# Mutations in a minibinder against a ParB/Sulfiredoxin domain-containing protein

The binder covered a patch of helices and adjoining loops on a ParB/Sulfiredoxin domain-containing protein from the Terrabacteria group. This surface mixed hydrophobic side chains with acidic residues and backbone groups available for hydrogen bonding.

Target sequence: MAKTTKKKASTGNSLWKTEPEEHDYPAAYDYLTLMISEKQARAVVSQLRKAPISHRKAKDILRASSLQLLSSDNSHVAKDMRRVETGTLLSPVLLVRAGLDATRPLVVADGYHRICASHHLDENLDIPCRIADLPPR

Starting binder, 84 residues: DEVIELESPRSRMRAKRRGKIILPVVRVRGKEPVVIAVRRKKPREYTVRFRHPKTGELIVLDVRNIPLRELLRELERLVEELAR

All structures and outcomes described here came from computational prediction, and none was measured in a laboratory. Each variant was built on and compared with the template, the best design up to that point, beginning with the starting binder. Mutations always refer to binder residues.

## R18Y

Binder Arg18, in strand 2, hydrogen-bonded to target Ser72 and lay against Met81. With tyrosine there, predicted affinity was lower. The ring contacted both residues and exchanged the Ser72 bond for one to the target's His120 backbone, which did not by itself explain the decline.

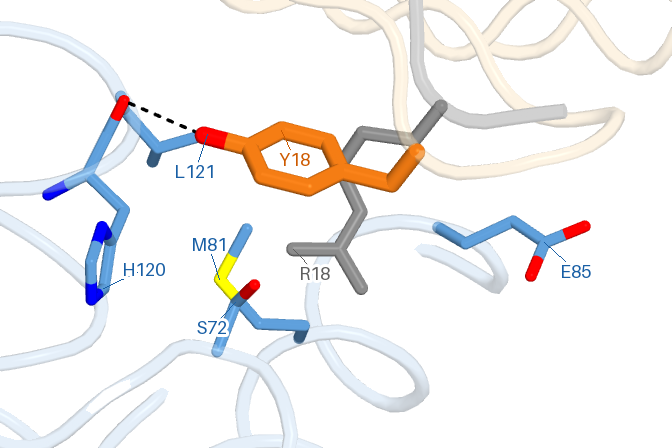
R18Y beside target Ser72, Met81 and His120, with the old side chain in gray, the new one in orange and target residues in blue. Here and below, any dashes link polar atoms that lie close in one sampled model; some don't hold up in repeat predictions, and the text doesn't count them.

## V25N/R27Y/L71F

In strand 3, binder Val25 grazed target Leu121, Asp122 and Leu125, while Arg27 formed a salt bridge with Asp122. Binder Leu71, in the helix, brushed target Met1. Predicted affinity was much lower for this variant, which could not be placed reliably on the target. Losing the charge pair was a plausible cause, but the three mutations could not be separated.

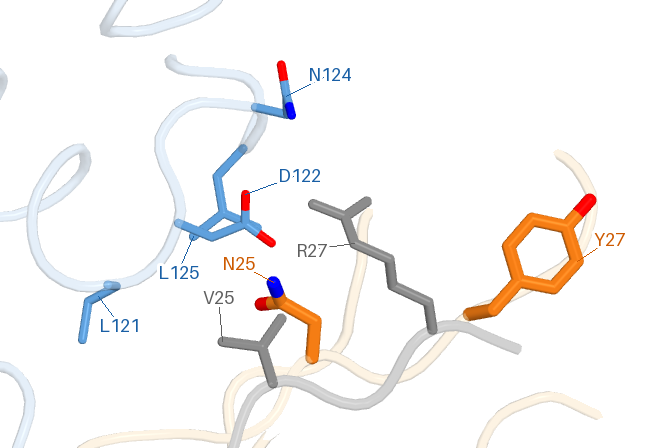
V25N and R27Y, overlaid on the template's pose, near target Leu121, Asp122 and Leu125.

## R27G

This mutation removed only the Arg27 side chain, the partner of target Asp122. Predicted affinity fell sharply, and no dependable binding arrangement emerged. Position 27 alone could therefore undo the modelled interface, probably through loss of the salt bridge, although glycine may also have loosened the strand.

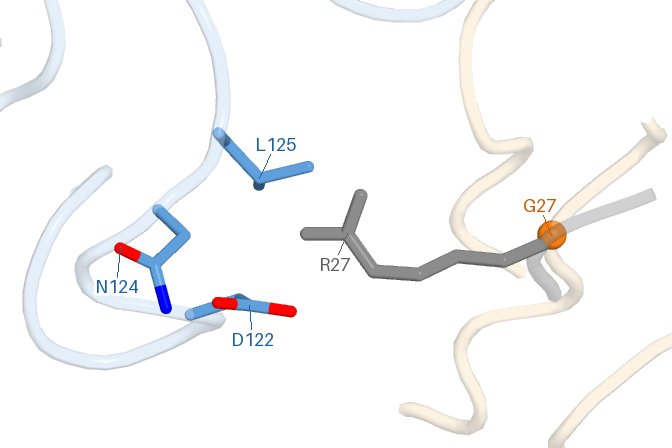
R27G, overlaid on the template's pose, near target Asp122, Asn124 and Leu125.

## E74Q

Glu74, in the binder's helix, rested against target Met1. Changing it to glutamine left predicted affinity essentially unchanged. Gln74 had no persistent contact with the target, suggesting that this touch on the N-terminus contributed little.

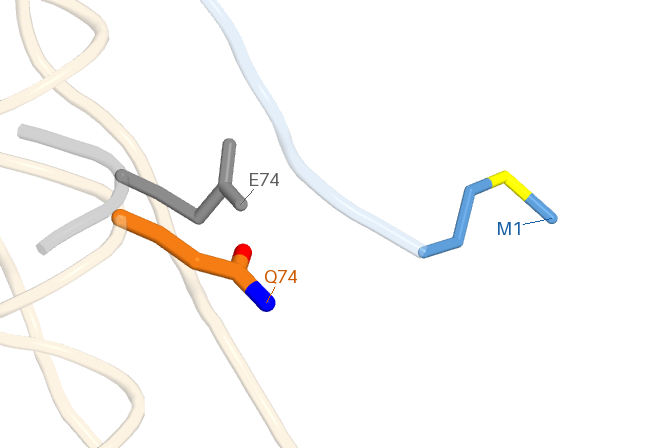
E74Q near target Met1.

## K16F/R18Y/R49N

Binder Lys16, in strand 2, hydrogen-bonded to the target's His120 backbone, Arg18 engaged Ser72 and Met81, and Arg49, in strand 5, lay against Thr86. The combination had a far lower predicted affinity and an uncertain position on the target. R18Y alone had been less damaging, so K16F, R49N or both probably added to the loss. Phenylalanine cannot donate a side-chain hydrogen bond, and asparagine lacks arginine's reach.

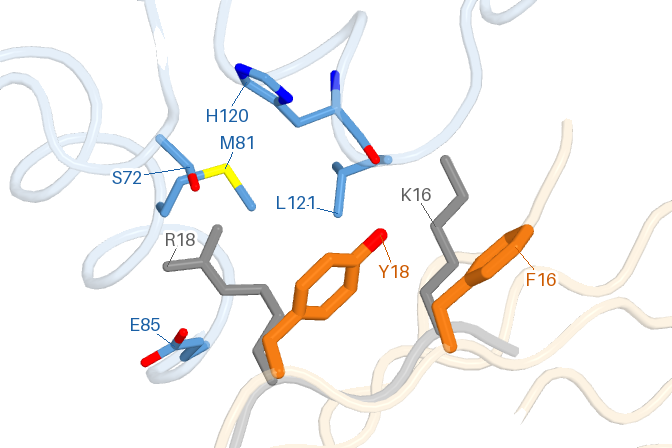
R18Y and K16F, overlaid on the template's pose, near target Ser72, Met81 and His120.

## I21Q/A37R/V63F

Binder Ile21 in strand 3 and Ala37 in strand 4 both pressed against target Glu85, and Val63 in strand 6 touched Met1. The variant's predicted affinity was much lower, and its placement was unresolved. Arginine might have complemented the glutamate's charge, but longer polar side chains could have crowded this snug contact. No single mutation could be held responsible.

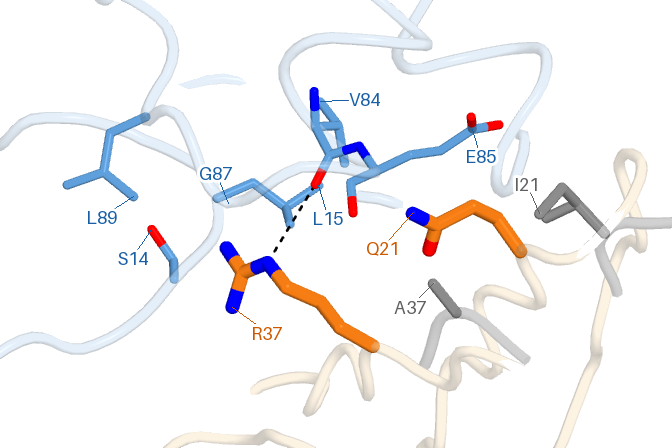
A37R and I21Q near target Val84, Glu85 and Leu89.

## L71G

Leu71, in the binder's helix, made only glancing contact with target Met1. Glycine here lowered predicted affinity substantially. Position 71 no longer held a target contact, the binder shifted, and its Lys16 lost the bond to the target's His120 backbone. Leucine probably supported the binder's own fold, since glycine offers no side chain for packing and tends to destabilize helices.

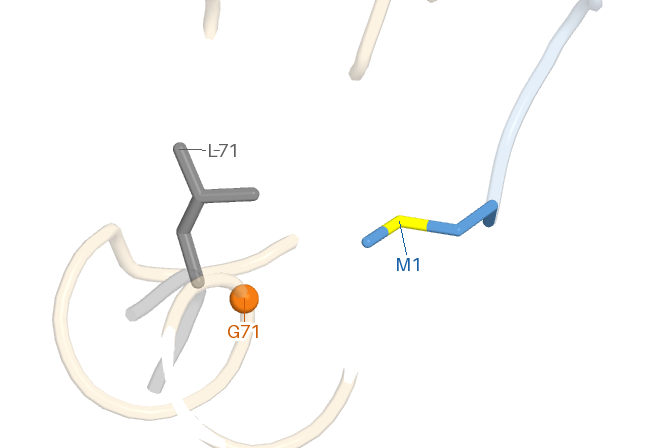
L71G near target Met1.

## V34T

Binder Val34, in strand 4, lightly touched target Ser14. Predicted affinity was lower with threonine, which kept no regular contact with the target. The two side chains are similar in shape, so replacing a methyl group with a hydroxyl may have disturbed local hydrophobic packing.

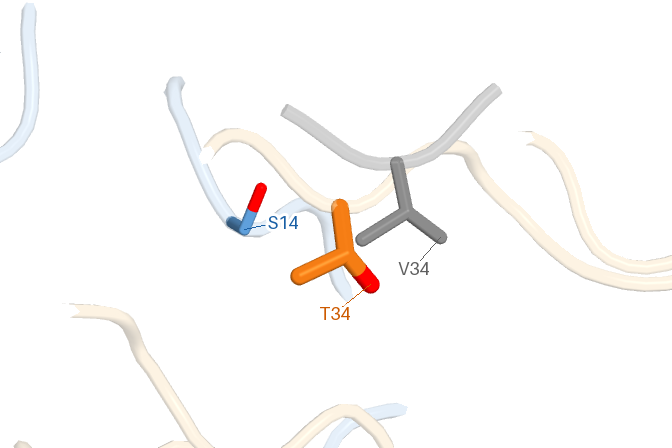
V34T near target Ser14.

## R51T

From strand 5, binder Arg51 hydrogen-bonded to the backbone of target Gly87 and lay along Leu89. The threonine variant showed a large drop in predicted affinity and no well-defined complex. Arginine combines a long aliphatic stem with a hydrogen-bonding tip, and threonine was probably too short to supply either interaction with this loop.

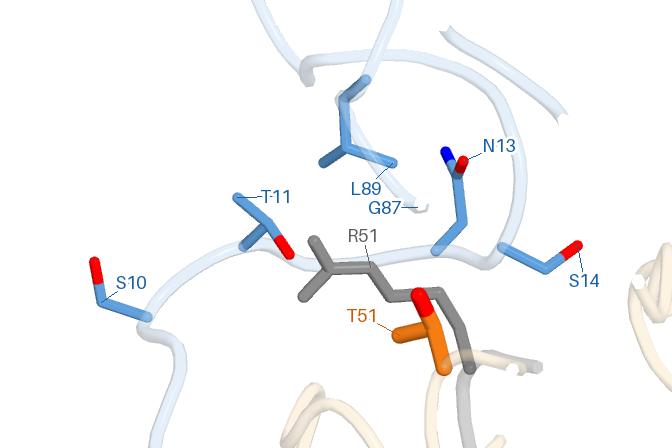
R51T, overlaid on the template's pose, near target Ser14, Gly87 and Leu89.

## R18L

Leucine replaced the Arg18 that contacted target Ser72 and Met81. Predicted affinity stayed about level. Leu18 only skimmed those residues, but binder Arg39 gained a salt bridge with target Glu85, and binder Val60 formed a backbone hydrogen bond with target Thr5. Either these gains compensated or arginine's bond to Ser72 mattered little.

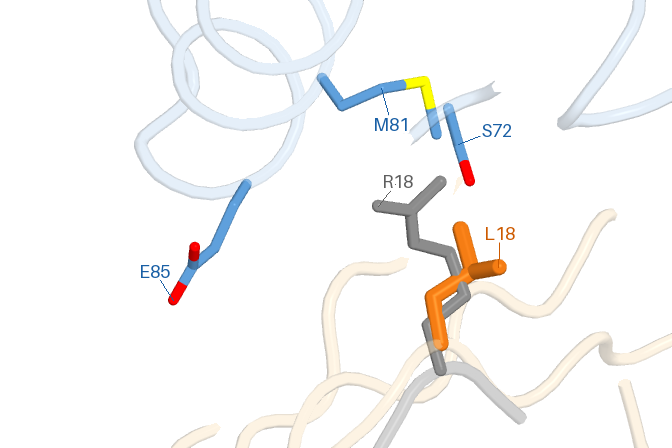
R18L near target Ser72, Met81 and Glu85.

## G56A

Binder Gly56, in strand 6, sat at the edge of target Ser10 and Gly12. Adding a methyl group made no appreciable difference to predicted affinity. Ala56 grazed target Ala9, Gly12 and Asn13. Elsewhere, binder Asp1 gained a hydrogen bond to target Ser72 while binder Lys16 lost its bond to His120, changes that may have balanced.

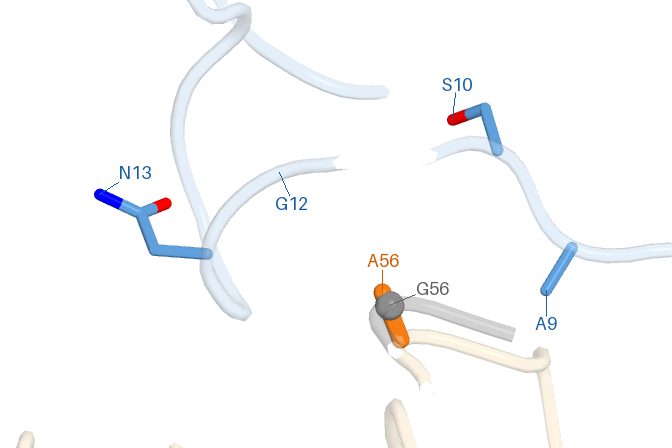
G56A near target Ala9, Ser10, Gly12 and Asn13.

## A37P

Ala37, in the binder's strand 4, fitted against target Glu85. Proline gave a lower predicted affinity, even though it contacted both Val84 and Glu85 of the target. Proline lacks a backbone NH and fits poorly within strands, so strain in the sheet may have outweighed the extra packing.

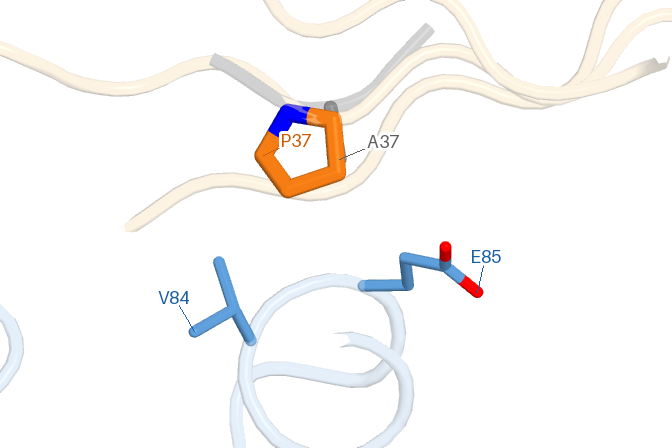
A37P near target Val84 and Glu85.

## E57H

Binder Glu57, in strand 6, made marginal contact with target Lys8 and Ser10. With histidine, predicted affinity was comparable to the template's. His57 did not engage the target consistently, suggesting that a negative charge beside this lysine-rich segment was dispensable.

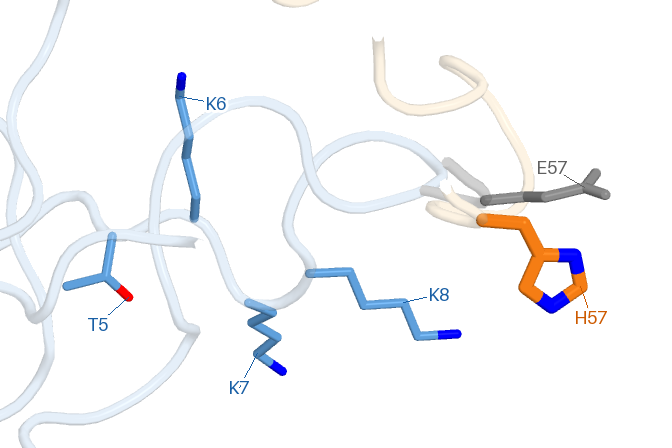
E57H near target Thr5, Lys6, Lys7 and Lys8.

## L78F

Leu78, in the binder's helix, had no lasting contact with the target. Phenylalanine left predicted affinity much as it was. The ring also stayed out of the interface, and new packing between binder Leu23 and target Glu85 brought no evident benefit.

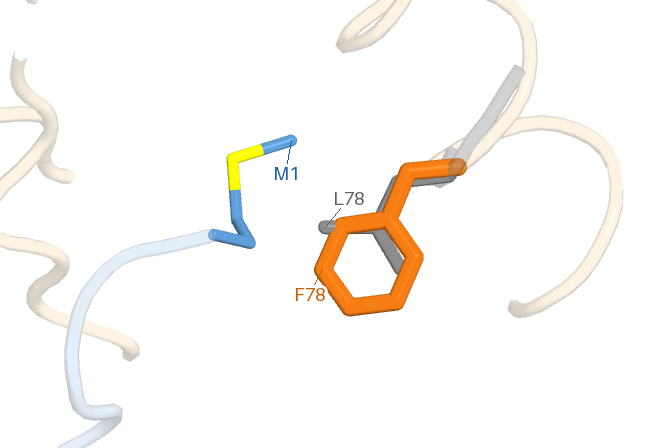
L78F with target Met1.

## I21V

Binder Ile21 lay against target Glu85. Shortening it to valine gave a higher predicted affinity, and this variant became the template. Val21 kept the same contact, so the gain had no direct explanation. The smaller side chain may have fitted more comfortably beside the glutamate while retaining the branched shape that suits a strand.

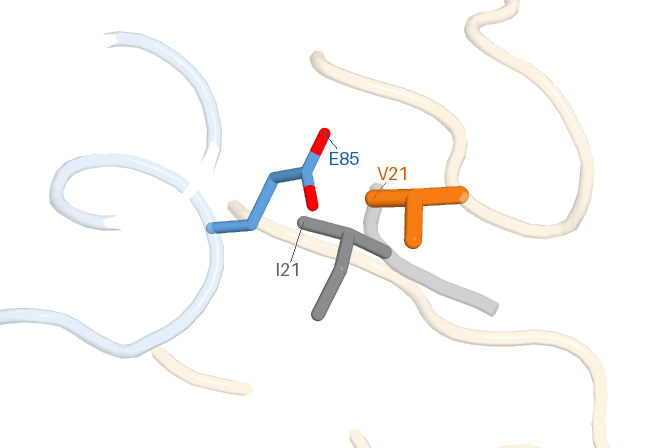
I21V near target Glu85.

## R18Y on the I21V template

In this template, binder Arg18 hydrogen-bonded to the target's Ser72 backbone, touched Met81 and formed a salt bridge with Glu85. Tyrosine left predicted affinity about the same, and arginine was retained. Tyr18 contacted target Ser72, Met81 and His120 and bonded to the His120 backbone, while binder Lys16 lost its own bond there. The contrast with the earlier R18Y variant suggested that the effect depended on the surrounding residues.

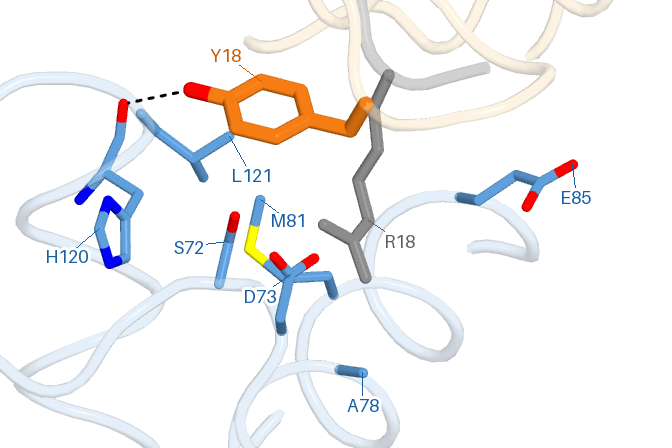
R18Y near target Ser72, Met81, Glu85 and His120.

## P33V

Pro33, in a binder loop, rested on target Leu125. Predicted affinity was lower with valine, although the Leu125 contact survived and binder Asp1 and Gly56 gained hydrogen bonds to target Ser72 and Ser10, respectively. The contacts did not account for the decline, but proline's rigid ring may have helped hold the loop in shape.

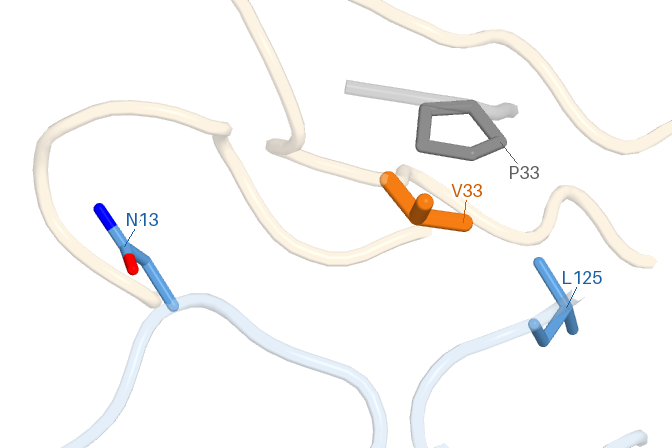
P33V near target Asn13 and Leu125.

## R18Y/L23Y/E32A

Binder Arg18 engaged target Ser72, Met81 and Glu85, and Leu23 in strand 3 contacted target Leu121. Glu32, in a binder loop, lay near the similarly charged target Asp126. Together the mutations raised predicted affinity, and all three entered the template.

The binder shifted on the target. Tyr23 spread across target Met81, Glu85 and Leu121 and hydrogen-bonded to the Met81 backbone, while Tyr18 again took over the His120 backbone bond from Lys16. The backbones of binder Ala32 and Pro33 bonded to target Asn13, and binder Val35 and Leu58 gained packing against target Leu125 and Gly87, respectively. Broader aromatic contact and relief of charge repulsion were both plausible causes. R18Y alone had been neutral on this template, but neither of the other mutations was tested separately.

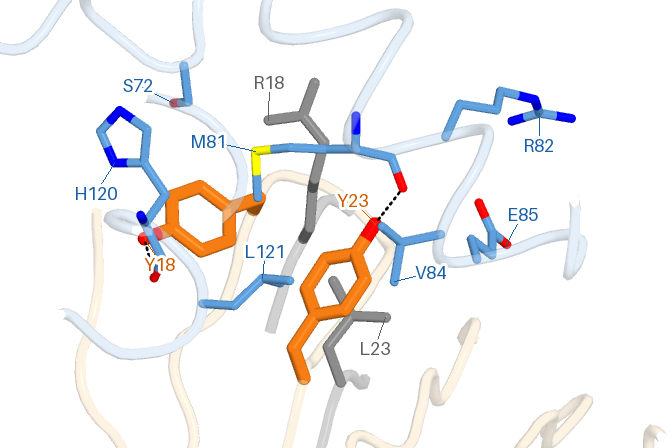
R18Y and L23Y near target Ser72, Met81, Glu85, His120 and Leu121.

## P24A

Binder Pro24, in strand 3, made no sustained contact with the target. The alanine variant had a higher predicted affinity and became the template. Ala24 also stayed clear of the target, but binder Lys16 regained its bond to the target's His120 backbone, while the Pro33 bond to target Asn13 and the Val35 contact with target Leu125 disappeared. Restoring a backbone NH may have regularized the strand that carried Val21, Tyr23 and Arg27.

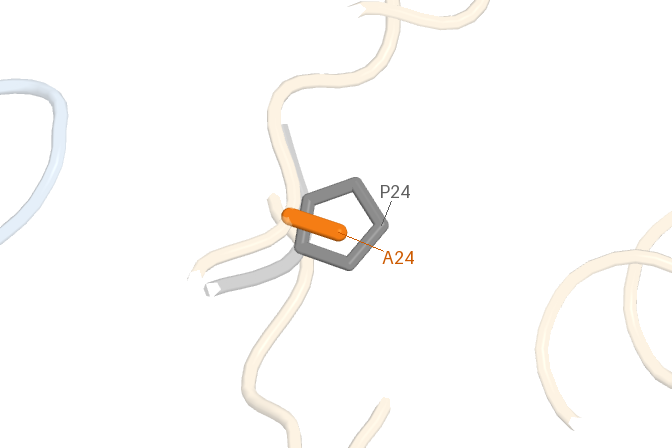
P24A, with no target residue close enough to be drawn.

## The final design and the target's preferences

The best design carried R18Y/I21V/L23Y/P24A/E32A. Its predicted affinity was much higher than that of the starting binder, and its interface was modelled with confidence.

Final binder: DEVIELESPRSRMRAKRYGKVIYAVVRVRGKAPVVIAVRRKKPREYTVRFRHPKTGELIVLDVRNIPLRELLRELERLVEELAR

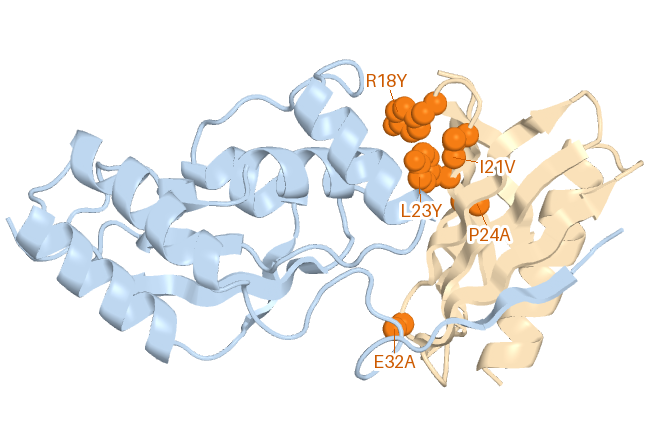
The final complex, with the target in pale blue, the binder in pale orange and side chains that differ from the start as orange spheres.

The predictions favored long, basic side chains at binder position 27, paired with target Asp122, and position 51, reaching the target's Gly87 backbone and Leu89. Single mutations of either arginine to a small residue were among the most damaging. In the final model, binder Lys16 also bonded to the target's His120 backbone, and binder Arg39 and Arg49 formed salt bridges with target Glu85, although Arg39 lay near the like charge of target Arg82.

Around target Glu85, the predictions favored compact nonpolar residues, valine at binder position 21 and alanine at 37. Tyrosines at 18 and 23 covered the target's Met81, His120 and Leu121 surface with their rings while hydrogen-bonding to its backbone. Their support came only in combination with E32A, which removed an acid near target Asp126.

The models also favored residues likely to preserve the binder's shape: Leu71 in the helix, Val34 in the sheet and Pro33 in the loop against target Leu125. Changes at 56, 57, 74 and 78 had little effect. The choices they disfavored were shortening Arg27 or Arg51, putting glycine at helix position 71, making position 34 polar, and placing proline at strand positions 24 or 37.